Interviewer: The target is a TIGR02450 family Trp-rich protein from an unclassified Ferrovum: MANNINSKKLLLSKWTAVYPTNKEKHHMVIQVIYIDKDHLIPDKIVMEALINHRQWQMDWQELKNTDNWLPGWR

The starting binder is a nanobody, numbered sequentially along its chain: QVQLQESGGGLVQPGGSLRLSCAASGSIFRYLAMGWYRQAPGKQREQVATIIGGRYIEYADSVKGRFTISRDNAKNTVYLQMNSLKPEDTAVYYCNAEVITRGGDFLDSWGQGTQVTVSS

In silico complex, binder last:
């Protein structure tokens, strides 16, 4: 099963890690990095863990994997 | 275990200003987000303004430039300064806080609401 993601609503979207490590359960997308100059095709996101403000890049499509990510905070 | 108390609503003329306050209390370890939503009769509840992660602020397009959200961490209180009010802003305004409790649980808490009426 895959999360259905509207890429136009990716920025500041809220996410919960299904299997958190380092107490990093709640996250937010703080930046979207696009392939194209017109910002139509997302490539990567910067994710922030809210407990410690740790940030990293990941492929945006990894959020589709329901084994690892739930939309929203819970 | 977490309670939110709104205040500051009332009746105001178009063009006027109001300042809403929301005081949070309870067993809170960390605030993930705090903010304001509103609901007018016959309409769905909508976001007005939210402080996320203590530093990211999001406003509804309809209030940008007129409303300002702020937070006093020492008092665990969030404020909504509402300027240039319009009849369209008439609604019940709800405070919302998304928190981690001292027990480690996520909690999405809502206030009881405060009425704002903008009318001549």
């Amino acid at each position: 099963m895959a999360n259905n993601i509207n890429s136009k609503k990716l920025l500041l979207s809220k996410w919960t890690a299904v299997y958190p490590t380092n107490k990093e359960k709640h996250h937010m997308v703080i930046q979207v990095i696009y392939i194209d100059k017109d910002h139509l095709i997302p490539d990567k996101i910067v994710m922030e863990a809210l407990i410690n403000h740790r940030q990293w890049q990941m492929d945006w499509q990894e959020l589709k994997n329901t084994d690892n990510w739930l939309p929203g905070w819970r | 275990q977490v309670q939110l108390q709104e205040s500051g609503g009332g009746l105001v003329q178009p063009g006027g200003s109001l300042r809403l306050s929301c005081a949070a209390s309870g067993s809170i370890f960390r605030y993930l987000a705090m903010g304001w939503y509103r609901q007018a009769p016959g309409k769905q509840r909508e976001q007005v303004a939210t402080i996320i992660g203590g530093r990211y602020i999001e406003y509804a397009d309809s209030v940008k430039g007129r409303f300002t959200i702020s937070r006093d961490n020492a008092k665990n209180t969030v404020y909504l300064q509402m300027n240039s009010l319009k009849p369209e802003d008439t609604a019940v305004y709800y405070c919302n806080a998304e928190v981690i409790t001292r027990g480690g649980d996520f909690l999405d808490s809502w206030g009881q609401g405060t009425q704002v009426t903008v009318s001549s």

How does it sit?

Designer: The binder's L32, A33, I52, E98 and F106 gather around target W73, while its Y56 lies across target M28, I30 and E48. Binder R55 and E98 form salt bridges with target E48 and K14, respectively. All structures and outcomes here are computed, with no experimental measurements behind them.

Interviewer: Take F29->Y, G53->N and F106->Y. In CDR1, F29 has no steady contact; in CDR2, G53 grazes target L50 and H53; in CDR3, F106 rests on target W73 and R74. Would this variant be predicted to outcompete the start?

Designer: Plausibly yes, and all three carry forward. N53 hydrogen-bonds to target H53 and the L50 backbone, which binder R30 now also bonds to. Y106 keeps the old contacts, and Y29 makes no steady ones. The new hydrogen bonds may help, but no mutation is isolated.

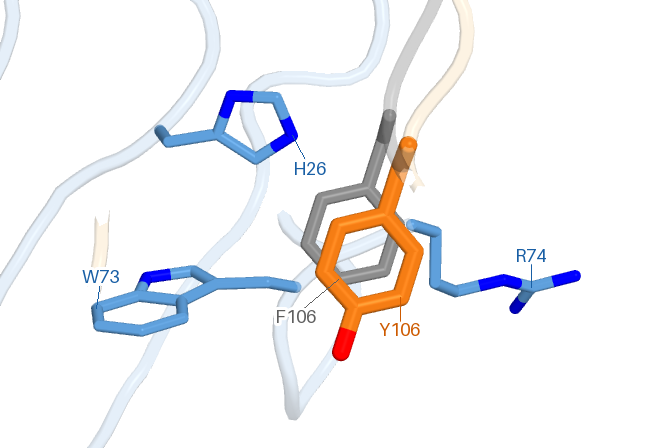
F106->Y beside target H26, W73 and R74, with the old side chain gray, the new one orange and target residues blue. Only one of the repeated predictions is pictured each time, with dashes for its possible hydrogen bonds; a bond that most other predictions lack is treated as absent in the text.

Interviewer: R30, in CDR1, bonds to that backbone and leans on target I51. True or false: R30->S is expected to favor binding over the best design so far.

Designer: False; predicted binding is weaker. Serine makes no steady contact, probably being too short to reach the target's loop.

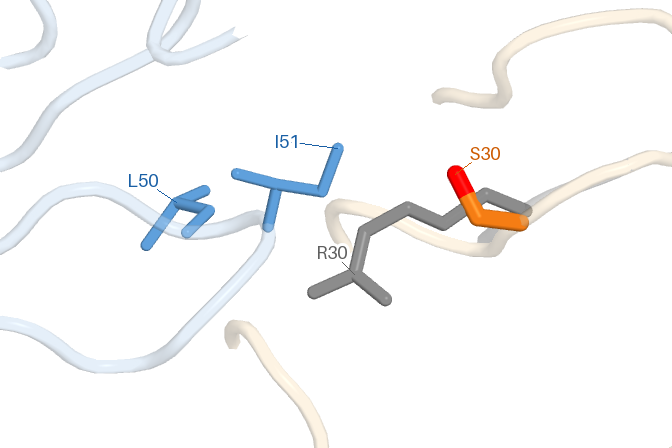
R30->S near target L50 and I51.

Interviewer: Y56, in CDR2, covers target M28, I30 and E48, and hydrogen-bonds to E48. How does Y56->I change predicted binding?

Designer: It erodes it severely, leaving no reliable placement. Isoleucine lacks both the broad ring and the hydroxyl, and either could matter.

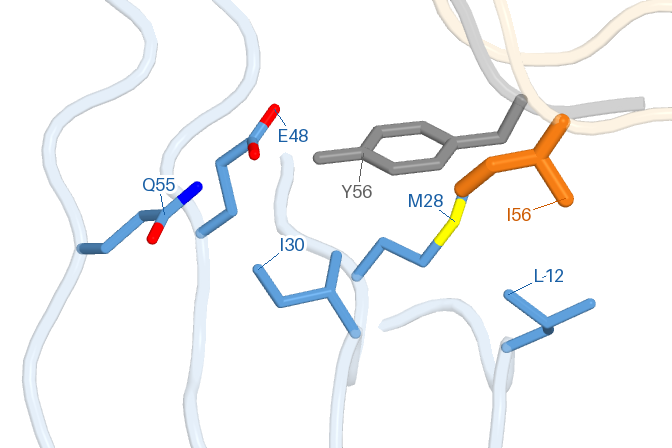
Y56->I with target L12, M28, I30, E48 and Q55.

Interviewer: Consider Y29->F, Y31->I and I100->V. Neither CDR1 tyrosine has a steady contact, while I100, in CDR3, meets target H26. Is modelled binding tighter?

Designer: No, it is essentially unchanged, so we keep the previous design. F29 and V100 reach target I51, while binder L32 loses target H26 and W73. Gains and losses may cancel.

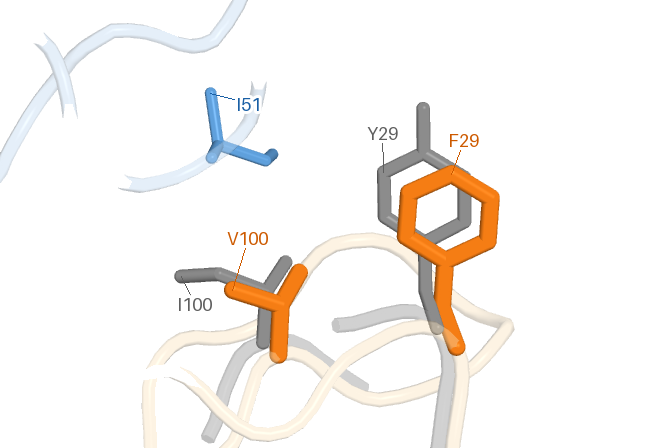
I100->V and Y29->F near target I51, with the old binder laid onto the new pose.

Interviewer: Now L32->N, I52->V and Y106->I. All three existing residues touch target W73; L32 also meets H26, I52 meets M28, and Y106 meets R74. Would this variant be expected to outcompete the best design so far?

Designer: No, it would plausibly lose by a wide margin, and its position becomes uncertain. Smaller or more polar side chains may leave W73 poorly covered, though I can't single one out.

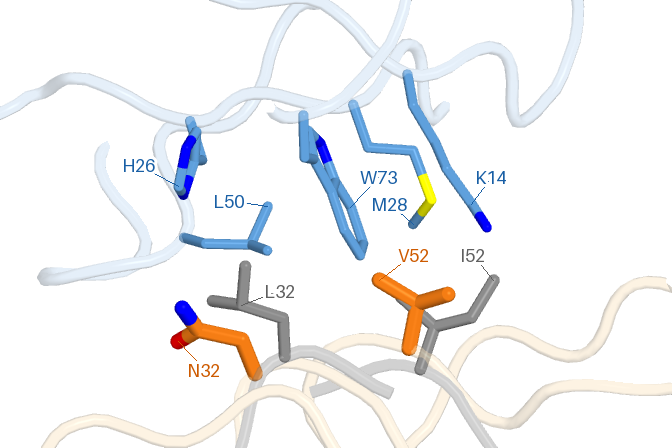
I52->V and L32->N with target K14, H26, M28, L50 and W73.

Interviewer: True or false: L32->R alone, replacing that CDR1 leucine against target H26 and W73, should favor binding in the model.

Designer: False; predicted binding falls sharply, with no dependable pose. A long, charged side chain probably fits badly in this largely nonpolar spot near target K14.

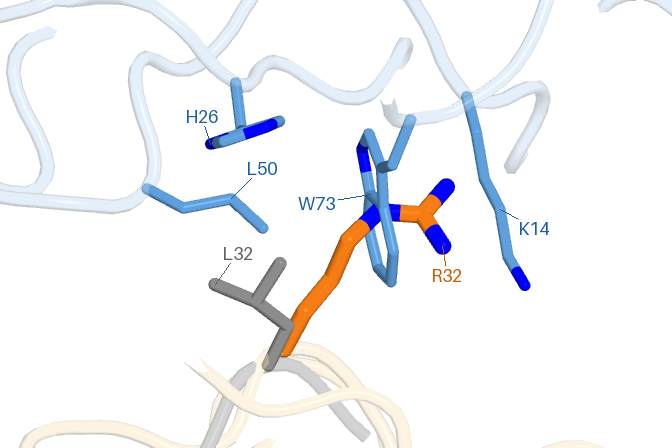
L32->R laid onto the earlier pose, with target K14, H26, L50 and W73.

Interviewer: What does Y106->R, replacing the ring against target W73 and R74, do to predicted binding?

Designer: It erodes it greatly, and no convincing complex emerges. Phenylalanine and tyrosine both fit here, suggesting a ring matters, and arginine may also repel R74.

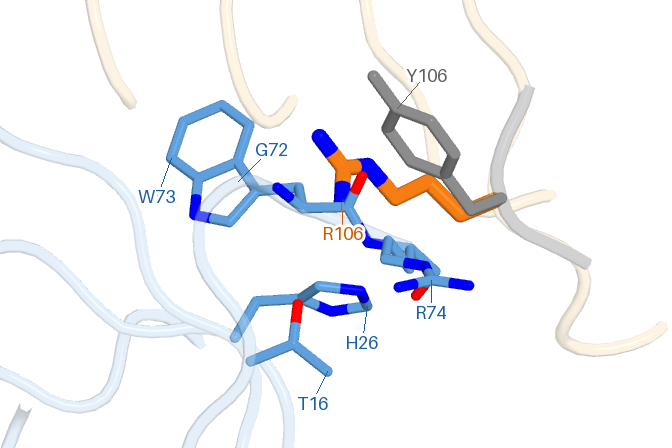
Y106->R laid onto the earlier pose, with target T16, H26, G72, W73 and R74.

Interviewer: R30->F replaces the arginine touching target I51 and the L50 backbone. Is binding predicted to be tighter?

Designer: Yes, and this becomes the best design so far. F30 nestles against L50 and I51, while binder N53 trades its backbone hydrogen bond for one to target E48. Given the serine result, this greasy patch seems to reward nonpolar bulk.

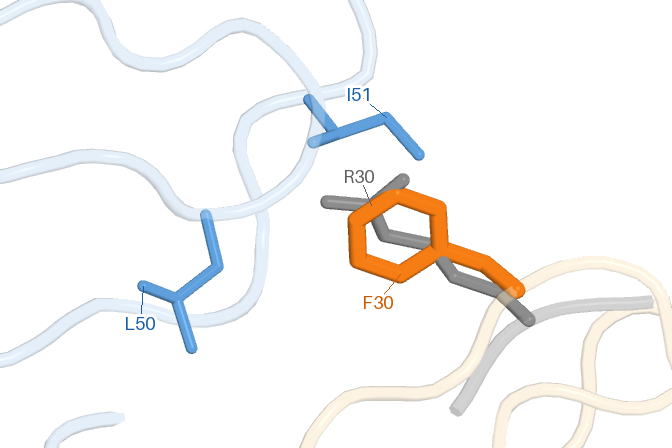
R30->F beside target L50 and I51.

Interviewer: I52, in CDR2, sits against target M28 and W73. Would I52->L be expected to outcompete the best design so far?

Designer: No, it would plausibly lose. Leucine keeps both contacts and adds target L12, so contacts don't explain it. Isoleucine's shape may simply fit better.

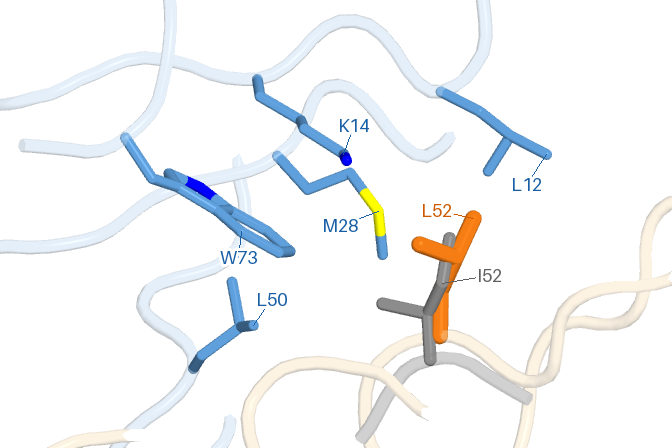
I52->L with target L12, K14, M28, L50 and W73.

Interviewer: Take F30->D, L32->I and I52->Y. F30 covers target L50 and I51, L32 meets H26, L50 and W73, and I52 meets M28 and W73. True or false: predicted binding benefits.

Designer: False; it is predicted to suffer heavily, with no trustworthy docking. Charge on the greasy patch or crowding around W73 could be responsible.

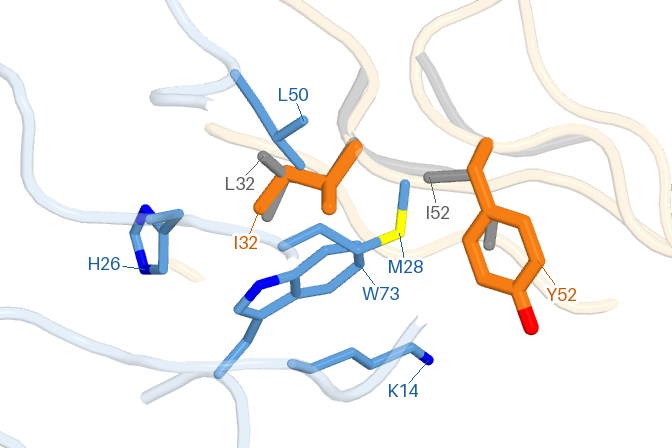
L32->I and I52->Y laid onto the earlier pose, with target K14, H26, M28, L50 and W73.

Interviewer: How do F30->Y, I100->Y and Y106->L change modelled binding? The existing residues touch target L50 and I51, H26, and W73 and R74, respectively.

Designer: They erode it drastically, and the placement becomes unreliable. Losing the ring at 106 would fit the earlier pattern, but either new tyrosine could contribute.

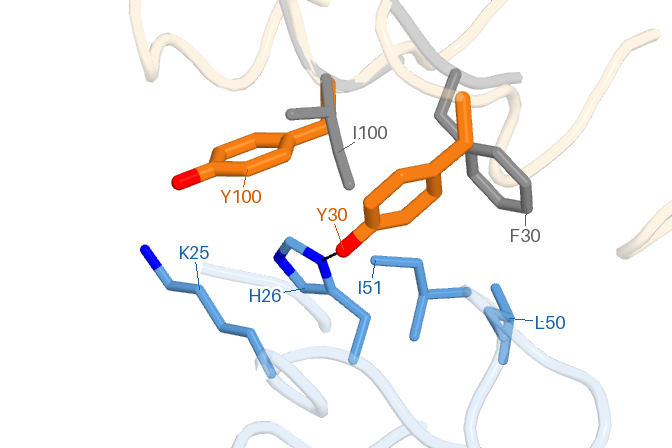
F30->Y and I100->Y with target K25, H26, L50 and I51.

Interviewer: Consider L32->K, A33->V and R55->I. L32 and A33 flank target W73, while R55, in CDR2, pairs with target E48 and hydrogen-bonds to H53. Is predicted binding tighter?

Designer: No, it is far weaker, without a credible pose. Charge at 32, bulk at 33 and removal of the salt bridge are all possible causes.

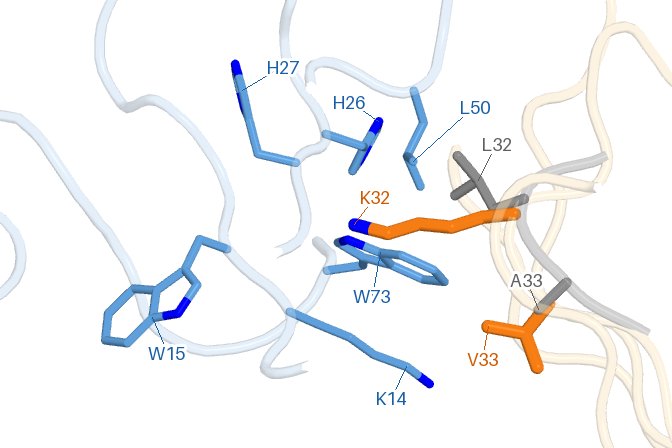
L32->K and A33->V laid onto the earlier pose, with target K14, W15, H26, H27, L50 and W73.

Interviewer: E58, in CDR2, lies against target L12. Would E58->V be expected to outcompete the best design so far?

Designer: Plausibly yes, and it carries forward. Valine only brushes L12, so added contact isn't the explanation. Removing a charge beside a hydrophobic residue may be.

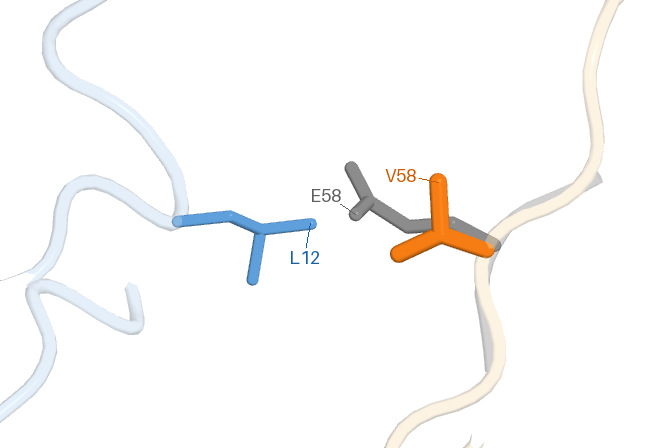
E58->V beside target L12.

Interviewer: L107, in CDR3, has no lasting target contact. True or false: L107->V favors predicted binding.

Designer: False; it is about the same, so leucine stays. Valine also sits clear of the target, which probably explains the indifference.

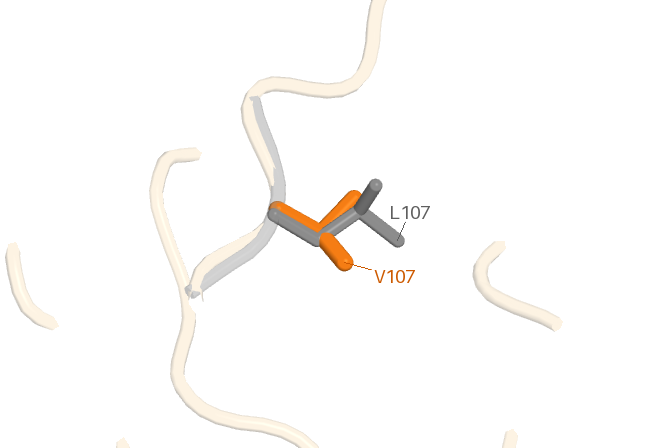
L107->V, with no target residue close enough to draw.

Interviewer: E98, in CDR3, forms the salt bridge with target K14 and touches W73. How does E98->L change predicted binding?

Designer: It erodes it severely, and the model can't place the binder with confidence. Leucine presumably leaves K14 without its charge partner.

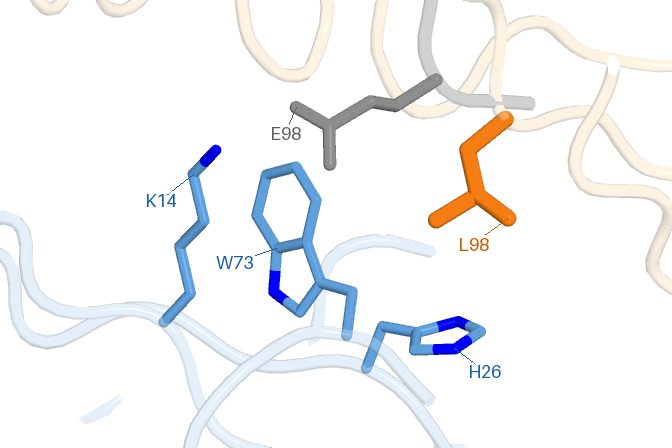
E98->L with target K14, H26 and W73.

Interviewer: Y29 now skims target K23 and I51. Is Y29->L predicted to bind more tightly?

Designer: No; predicted binding is weaker, so tyrosine stays. Leucine makes no steady contact, though such faint losses explain little. A ring might support CDR1's shape.

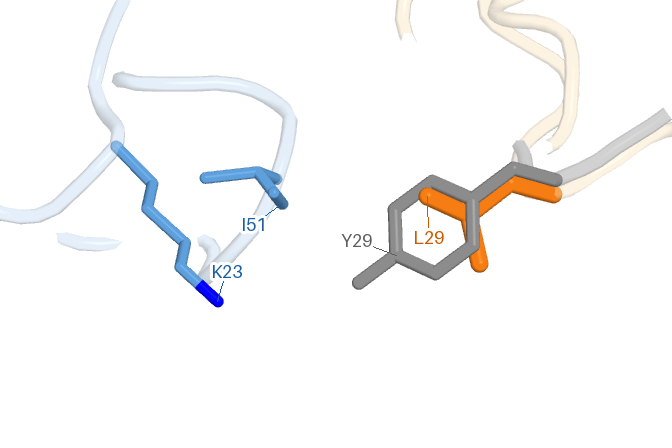
Y29->L near target K23 and I51.

Interviewer: Which design comes out best overall?

Designer: The one carrying F29->Y, R30->F, G53->N, E58->V and F106->Y. Its predicted binding is far better than the start's, with moderate confidence in the interface.

Its sequence is: QVQLQESGGGLVQPGGSLRLSCAASGSIYFYLAMGWYRQAPGKQREQVATIINGRYIVYADSVKGRFTISRDNAKNTVYLQMNSLKPEDTAVYYCNAEVITRGGDYLDSWGQGTQVTVSS

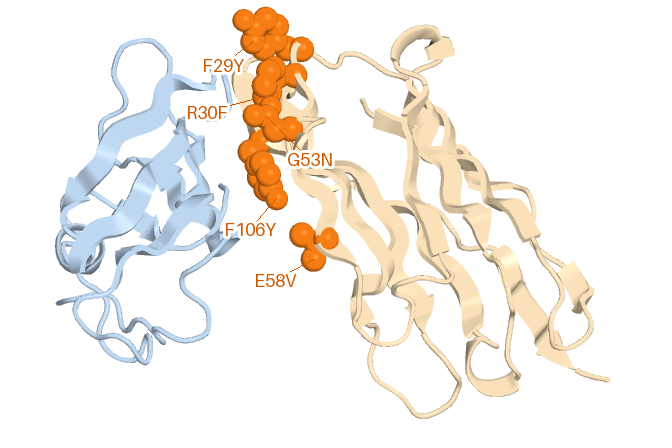
The whole final complex, with the target pale blue, the binder pale orange and side chains differing from the start as orange spheres.

Interviewer: What does this target want from a binder?

Designer: The predictions favor surrounding target W73 with the binder's leucine at 32, isoleucine at 52 and an aromatic at 106. They favor glutamate at 98 for target K14, tyrosine at 56 across target M28, I30 and E48, and phenylalanine at 30 over target L50 and I51. Valine beats glutamate at 58, and tyrosine beats leucine at 29. The binder's A33, N53, R55 and I100 also contribute contacts, though none is tested alone.

The predictions argue against arginine at 32 or 106, a tiny polar residue at 30, and losing the ring at 56 or the acid at 98. At 52, even swapping isoleucine for leucine carries a predicted cost.